Mutations in a minibinder against a Microvirga nucleotidyltransferase family protein

A largely helical protein surface that mixes small nonpolar side chains with polar and charged ones poses a problem of fit: a binder must cover the nonpolar area without crowding it or burying polar groups that lack a partner. The site examined here, on a nucleotidyltransferase family protein from Microvirga, was of this kind.

Target sequence: MISDSDGIVAFLQSRPDMLRILRAVETLGLPDCWVGAGFIRNAVWGALTGQPNASSWDDVDVVYFCRSDLSPSRDQALGDALQAVCPDVKWSVKNQARMHIGNDDQPYTDTEDALRHWPECCTAIAARCADRTIALLAPFGLDDLLSMVVRPTPSCASKMGVYRGRVDGKRWQRRWPMLRIDFAPP

Starting 65-residue minibinder: MTKKEEKIIQLLEDFALTFRTEVRYAFLDLDNEEEKIEKAREILKKLIKKYSKKLEKILKEPEEQ

Folding the sequences together gives this model.
């Protein structure tokens, strides 16, 4: 049973399919680089509910923070390099140093700050592999993820339409009917 | 700089990134120095063939006005 950060790390270490993805991202050598969002959340919820294995991913979200090159074409080139080593994965690579514009936020200070502005606390989770060691990034902690609660992050207080749109579109309760979805503003 | 020259420079940058990524990925599971050298050689041969074709295609494009 996954009950804390050590449990998530052990879980990721036990999944060769997920380790492959984390290790591929490691090879890019990007600053402040993590793999997060649905990649981590869905796998953990699958494990908690006895639904084994989601080996096929719609998107794997790779996020990093680099102010020296903000171009979207750099992100595309990084995704293509990942595609060369893991052609079965649909990569999404986004430099968080430029994402505030599309999100209508103030500029972020690092990848953790970018995660603080994601719509759900259970989604604001990321992992990375370095020299076979797995680290987690969880600016709001792991309680919502591990208790299967969907709740807006504080940044969504003025963006509740974004939060509601994601809940409606993702239909997480279809797959995980025990999820508790909170619609109260943070 | 012409559009063709820009494409050539971008192609070189893409080659370098892809080569570095594939080599690093392959080396994650290799400990033996000779195996690493042989794997890097295999990757380089593959990418030279692929990127030479891409370069020739760019060189054959009509120049932009």
């Amino acid at each position: 049973m996954i009950s804390d950060s050590d449990g998530i790390v052990a879980f990721l270490q036990s999944r060769p399919d997920m380790l492959r993805i984390l290790r591929a991202v490691e090879t890019l050598g990007l600053p402040d680089c993590w793999v997060g969002a649905g990649f981590i959340r869905n796998a953990v919820w699958g494990a908690l509910t006895g639904q084994p294995n989601a080996s096929s991913w719609d998107d794997v979200d790779v996020v990093y923070f680099c102010r020296s090159d903000l171009s979207p074409s750099r992100d595309q080139a990084l995704g293509d390099a990942l595609q060369a080593v893991c052609p079965d994965v649909k990569w999404s690579v986004k430099n968080q140093a430029r994402m505030h514009i599309g999100n209508d936020d103030q500029p972020y200070t690092d990848t953790e700050d970018a995660l603080r502005h994601w719509p759900e606390c259970c989604t604001a989770i990321a992992a990375r592999c370095a020299d076979r060691t797995i680290a987690l990034l969880a600016p709001f902690g792991l309680d919502d993820l591990l208790s299967m609660v969907v709740r807006p992050t504080p940044s969504c207080a003025s963006k509740m339409g974004v939060y509601r749109g994601r809940v409606d579109g993702k239909r997480w309760q279809r797959r995980w009917p025990m999820l508790r979805i909170d619609f109260a503003p943070p | 700089m012409t559009k063709k020259e820009e494409k050539i420079i971008q192609l070189l940058e893409d080659f370098a990134l892809t080569f570095r990524t594939e080599v690093r990925y392959a080396f994650l599971d290799l400990d033996n120095e000779e195996e690493k050298i042989e794997k890097a050689r295999e990757i380089l041969k593959k990418l030279i063939k692929k990127y030479s074709k891409k370069l020739e295609k760019i060189l054959k494009e009509p120049e932009e006005q």

All structures and all effects on binding were computed, and none was measured in an experiment. Each mutant was made from, and compared with, the best design up to that point, called the baseline.

In the starting model, the binder met the target through its first helix. Binder Leu17 rested on target Ala77, Leu78 and Ala81, binder Thr21 on target Ala81, and binder Glu22 on target Ala84 and Val85. Further along, binder Tyr25 covered target Ala24, Thr27 and Val85, and binder Leu28 lay against target Arg23 and Thr27. Binder Arg20 and Arg24 hydrogen-bonded to the target backbone at Leu28 and Thr27, respectively.

Introducing R24T and I48V into the starting design greatly loosened its predicted grip. Binder Arg24 had packed against target Thr27 as well as bonding to its backbone, whereas Ile48, on the binder's second helix, had no consistent target contact. The mutant could not be placed reliably. Shortening residue 24 was the likelier cause, although the mutations were not separated.

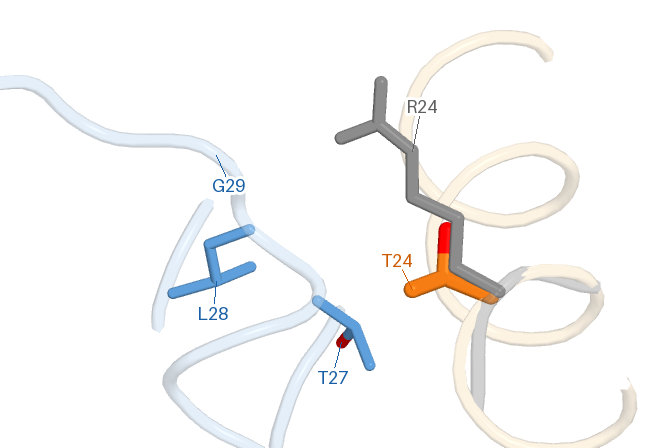
R24T, overlaid on the earlier design's pose near target Thr27, Leu28 and Gly29, with the old side chain gray, the new one orange and target residues blue. Only one of the repeated predictions is pictured each time, with dashes for its possible hydrogen bonds; the text counts only contacts that most of the models share.

Predicted binding for the T18W mutant was far weaker than for the baseline. Binder Thr18 had only grazed target Ala81 and Ala84, and with tryptophan there no dependable binding mode emerged. The bulky indole may have needed more room than this edge of the interface offered.

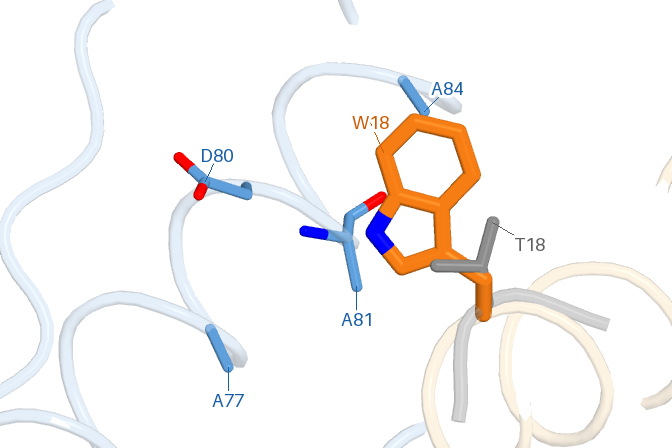
T18W beside target Ala77, Asp80, Ala81 and Ala84.

The modelled interaction of the E22I/R24L mutant kept roughly the strength of the baseline, and neither mutation was carried forward. Binder Ile22 lay on target Ala84 and Val85, as glutamate had. Binder Leu24 still touched target Thr27 but could not form arginine's hydrogen bond, while binder Arg20 gained a bond to that residue's backbone and may have compensated.

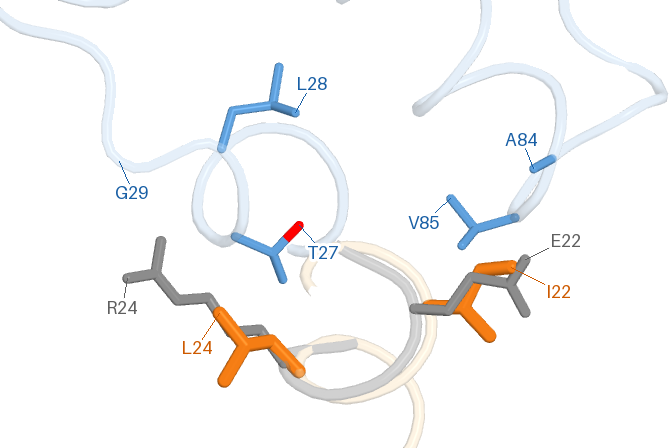
E22I and R24L with target Thr27, Leu28, Ala84 and Val85.

Adding T21V improved the predicted grip, and this mutant became the baseline. Binder Val21 kept threonine's contact with target Ala81 and also reached Val85; elsewhere, binder Asp29 gained a salt bridge to target Arg132. Valine has nearly the shape of threonine, with a methyl in place of the hydroxyl, so it probably suited these nonpolar neighbours without demanding extra space.

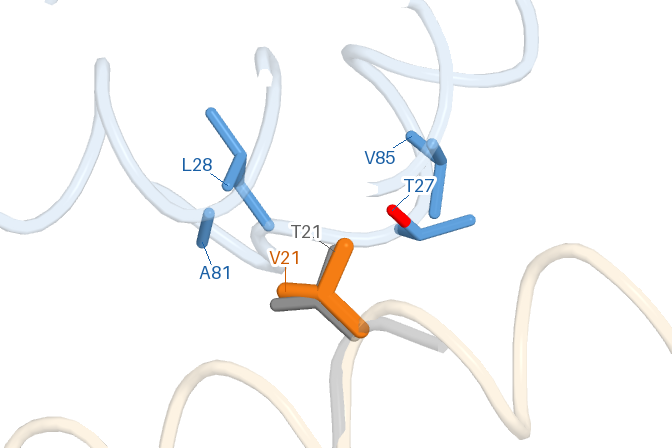
T21V among target Thr27, Leu28, Ala81 and Val85.

Computed binding strength for V21L fell far below that of the new baseline. Binder Val21 had fitted against target Ala81 and Val85, but the leucine mutant had no well-defined position on the target. Since both side chains are nonpolar, leucine's greater length and different branching were the probable difficulty.

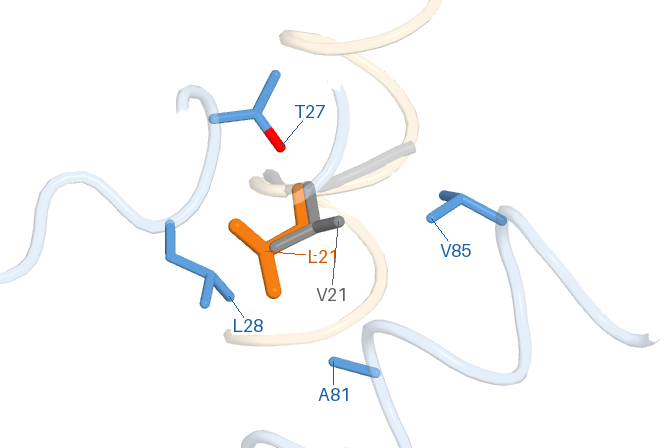
V21L among target Thr27, Leu28, Ala81 and Val85.

With R24K and Y25R, the predicted interaction lost much of its strength. Binder Tyr25 had spread across target Arg23, Ala24, Thr27 and Val85, and binder Arg24 had bonded to the backbone of target Thr27. No trustworthy complex was obtained. Exchanging a ring for a positive charge, over nonpolar residues and near a target arginine, was a plausible cause, though this pair alone could not establish it.

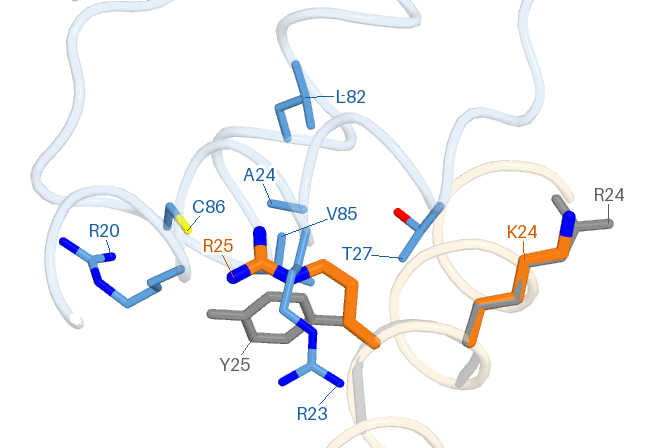
Y25R and R24K, overlaid on the earlier design's pose, near target Arg23, Ala24, Thr27 and Val85.

Placing L17Y and R24Q on the baseline sharply weakened its modelled hold. Binder Leu17 had nestled against target Ala77, Leu78 and Ala81, and binder Arg24 against target Thr27, but the mutant's placement was too uncertain to assign contacts. Tyrosine may have been too large for the first patch, glutamine may have served the second poorly, or both.

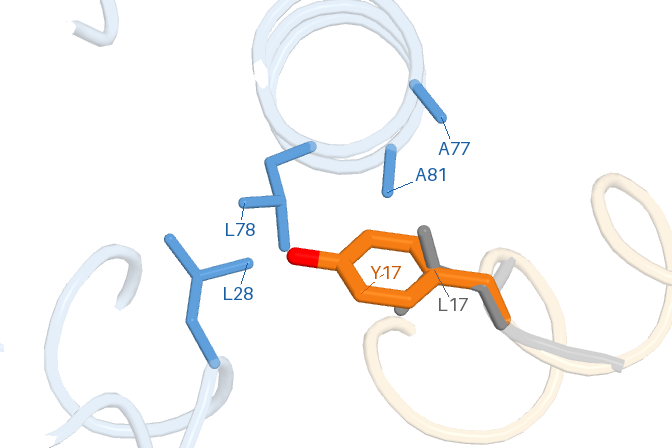
L17Y, overlaid on the earlier design's pose, with target Leu28, Ala77, Leu78 and Ala81.

The D14W/L28D mutant was expected to bind far more weakly than the baseline. Binder Asp14 had only brushed target Ala77, while binder Leu28 had packed against target Arg23 and hydrogen-bonded to it through its own backbone. The mutant gave no reliable arrangement. Any attraction between aspartate and that arginine apparently failed to offset lost packing at position 28 or added bulk at position 14.

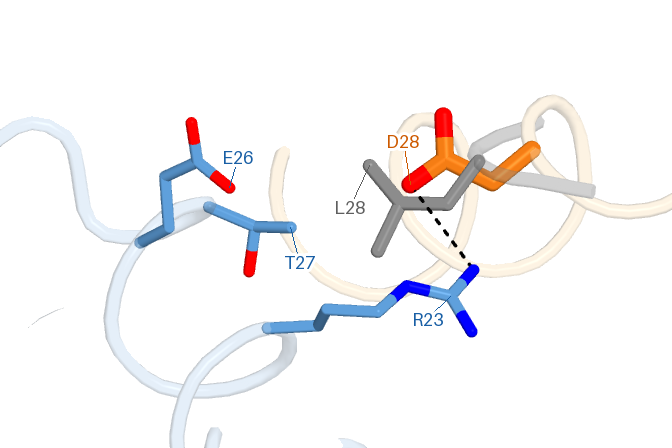
L28D beside target Arg23, Glu26 and Thr27.

The computed interaction gained strength with T18H and L28Y, and both were carried forward. Binder His18 settled against target Ala81, which threonine had scarcely reached. Binder Tyr28 stayed on target Arg23, hydrogen-bonded to target Glu26 and bonded through its backbone to target Arg132. Binder Val21 and Tyr25 also reached target Thr27 and Cys86, respectively, while binder Glu22 left target Ala84 and binder Asp29 lost its salt bridge. The new rings may have filled out the margins of the interface, with histidine fitting where the larger tryptophan had not, but their separate contributions were unknown.

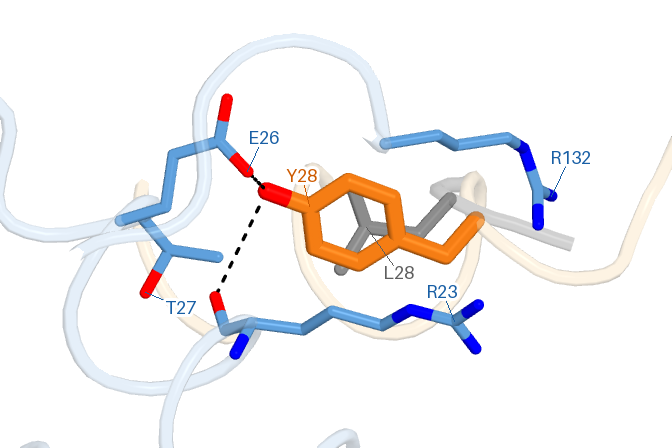
L28Y with target Arg23, Glu26, Thr27 and Arg132.

Grafting R24S and K50E onto this baseline greatly loosened its predicted grip. The binder adopted a different pose, in which its Ser24 hydrogen-bonded to target His100, whereas arginine had engaged target Thr27. Binder position 50, on the second helix, made no lasting contact before or after. As with threonine, a short side chain at position 24 seemed the likelier problem, although the charge reversal could also have mattered.

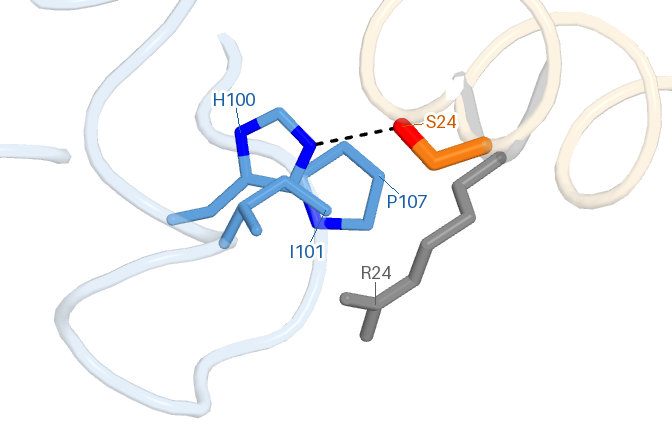
R24S, with the old binder overlaid on the new pose, near target His100, Ile101 and Pro107.

Predicted binding for E22Q/Y25F was stronger, and this mutant became the baseline. Binder Gln22 kept glutamate's contact with target Val85. Binder Phe25 retained target Ala24, Thr27, Val85 and Cys86, and touched target Arg20 instead of Arg23. Removing the hydroxyl may have made the ring easier to bury on this largely nonpolar patch, but removing the charge at position 22 could also have contributed.

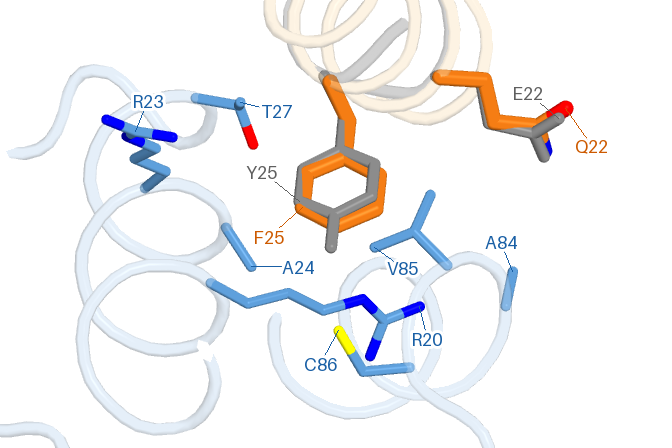
Y25F and E22Q with target Arg20, Arg23, Ala24, Thr27, Val85 and Cys86.

The modelled interaction of F25L/Y28L lost a great deal of strength. Binder Leu25 touched target Arg23, Thr27 and Val85 but missed target Arg20, Ala24 and Cys86, which phenylalanine had covered. Binder Leu28 remained on target Arg23 without tyrosine's hydrogen bond to Glu26, and binder Val21 lost target Thr27 and Ala81. Removing both rings thus appeared to disturb the seating of the helix beyond the mutated positions.

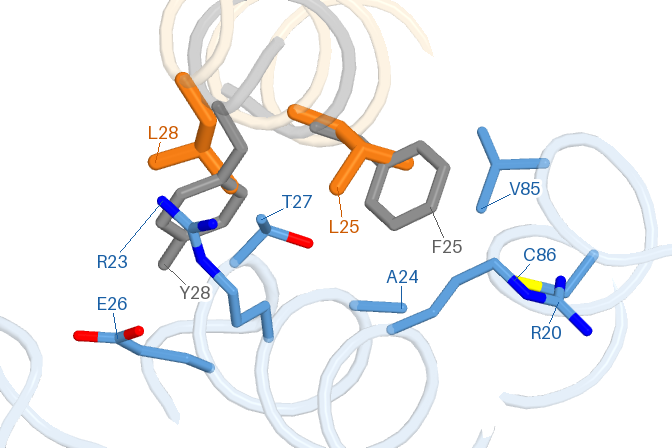
F25L and Y28L with target Arg20, Arg23, Ala24, Glu26, Thr27 and Val85.

Introducing L17W and V21Q severely weakened the computed hold on the target. In the baseline, binder Leu17 lay on target Ala77, Leu78 and Ala81, and binder Val21 sat among target Thr27, Leu28, Ala81 and Val85. The mutant could not be positioned with confidence. A long polar amide in valine's mostly nonpolar niche, or an oversized indole at position 17, could each have accounted for this.

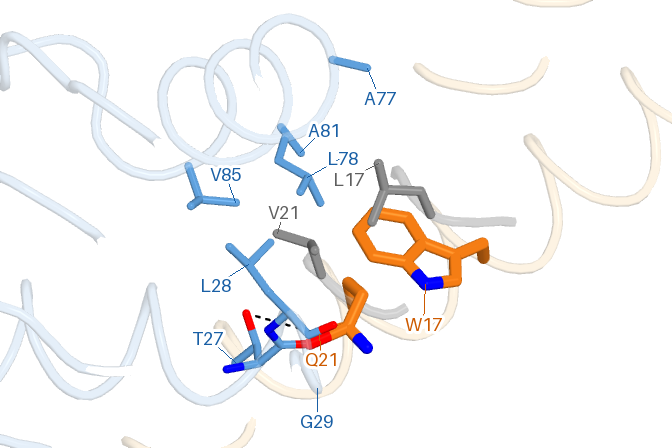
V21Q and L17W with target Thr27, Leu28, Ala77, Leu78, Ala81 and Val85.

Binding for Q22I/R24Y was predicted to be far weaker than for the baseline. Binder Gln22 had touched target Val85 and binder Arg24 target Thr27, and no credible complex formed after their replacement. Isoleucine at position 22 had been tolerated in an earlier pair, which pointed tentatively to a poor fit of the rigid tyrosine ring at position 24.

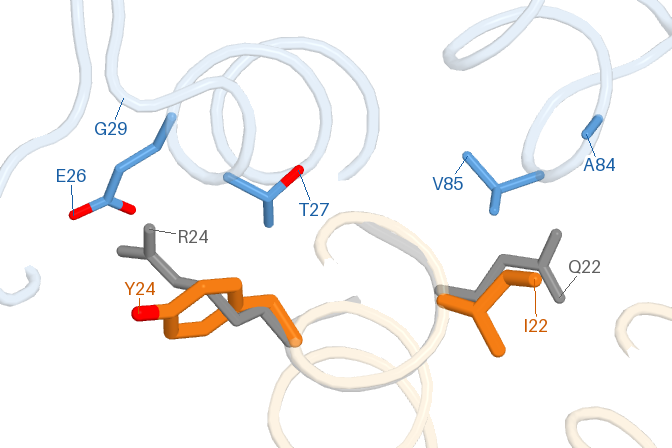
R24Y and Q22I near target Glu26, Thr27, Ala84 and Val85.

With R24K alone, the computed interaction kept about the same strength, and the baseline retained arginine. Binder Lys24 lay against target Thr27 just as Arg24 did, the arginine no longer showing its backbone hydrogen bond in this baseline. Packing by an aliphatic stretch, which leucine also offered, therefore seemed sufficient. This also suggested that Y25R had been the damaging part of R24K/Y25R.

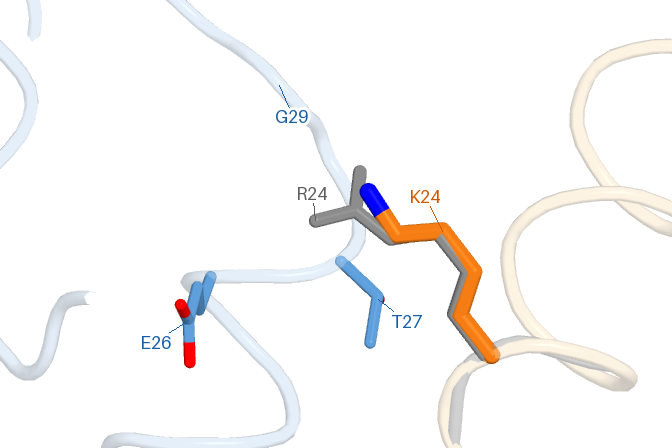
R24K beside target Glu26, Thr27 and Gly29.

Putting F25Q on the baseline greatly loosened its predicted grip. Binder Gln25 still touched target Ala24 and Val85 but lost phenylalanine's contacts with target Arg20, Thr27 and Cys86. This single mutation isolated the importance of position 25, where a flexible polar side chain apparently could not replace a broad nonpolar face.

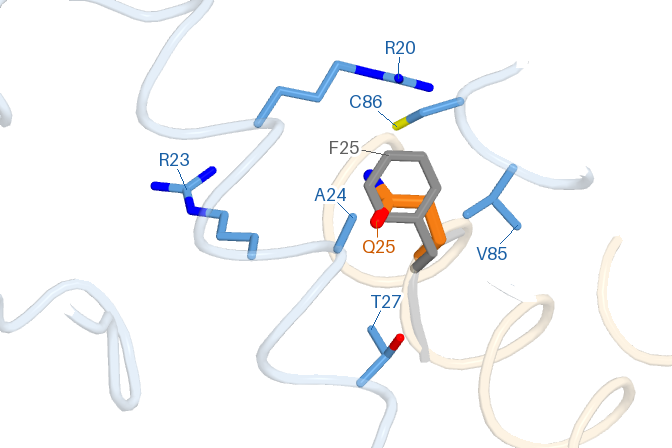
F25Q with target Arg20, Ala24, Thr27, Val85 and Cys86.

Modelled binding strength for R24K/Y28F was about level with the baseline, which stayed unchanged. Binder Lys24 again maintained contact with target Thr27. Binder Phe28 lacked tyrosine's hydrogen bond but packed against target Arg23, Glu26 and Thr27, suggesting that the hydroxyl was dispensable as long as the ring remained.

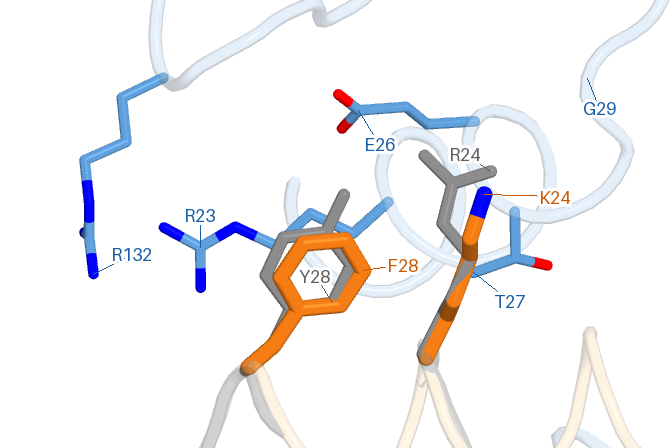
Y28F and R24K with target Arg23, Glu26, Thr27 and Arg132.

The predicted interaction of the F25I mutant lost strength against the baseline. Binder Ile25 kept target Ala24, Thr27 and Val85 but no longer reached target Arg20 or Cys86. Binder Val21 lost target Ala81, while binder Arg24 gained a hydrogen bond to the backbone of target Glu26. The setback was smaller than with glutamine, suggesting that nonpolar character helped but did not substitute for the ring's reach.

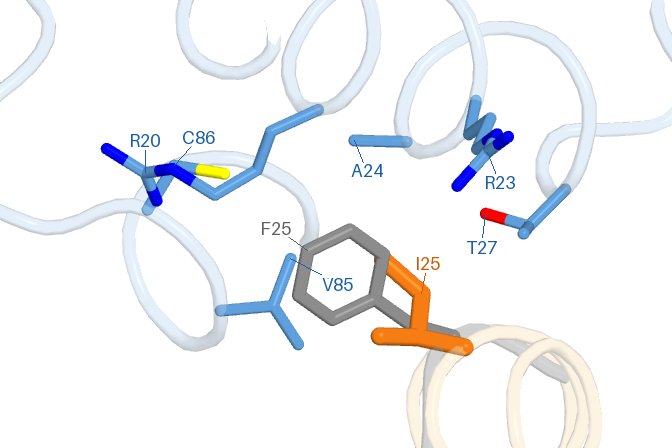
F25I with target Arg20, Ala24, Thr27, Val85 and Cys86.

The best design overall carried T18H, T21V, E22Q, Y25F and L28Y. Its predicted binding was far better than that of the starting design, and its interface was modelled with confidence.

Final sequence: MTKKEEKIIQLLEDFALHFRVQVRFAFYDLDNEEEKIEKAREILKKLIKKYSKKLEKILKEPEEQ

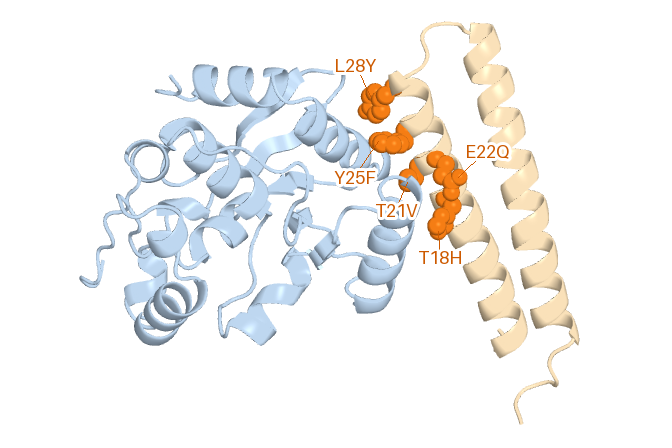
The whole final complex, with the target pale blue, the binder pale orange and side chains that differ from the start as orange spheres.

The predictions favored a binder helix with a closely fitted nonpolar centre at positions 21 and 25. Position 21 was best served by a compact valine among target Thr27, Leu28, Ala81 and Val85. Position 25 called for an aromatic ring, phenylalanine in the best design, spanning target Arg20, Ala24, Thr27, Val85 and Cys86. Binder Leu17 covered target Ala77, Leu78 and Ala81, and binder Arg20, which was never mutated, bonded to the backbone of target Leu28.

Around this centre, the models accepted arginine, lysine or, in one pair, leucine at binder position 24 against target Thr27, and tyrosine or phenylalanine at position 28 beside target Arg23 and Glu26. Binder His18 on target Ala81 and Gln22 on target Val85 each belonged to a favorable pair, without separate evidence of benefit. The predictions argued most directly against tryptophan at binder position 18, leucine at 21, and glutamine or isoleucine at 25. Paired mutations also cautioned, less conclusively, against large rings at 17, glutamine at 21, short polar, amide or aromatic side chains at 24, arginine or leucine at 25, and aspartate at 28.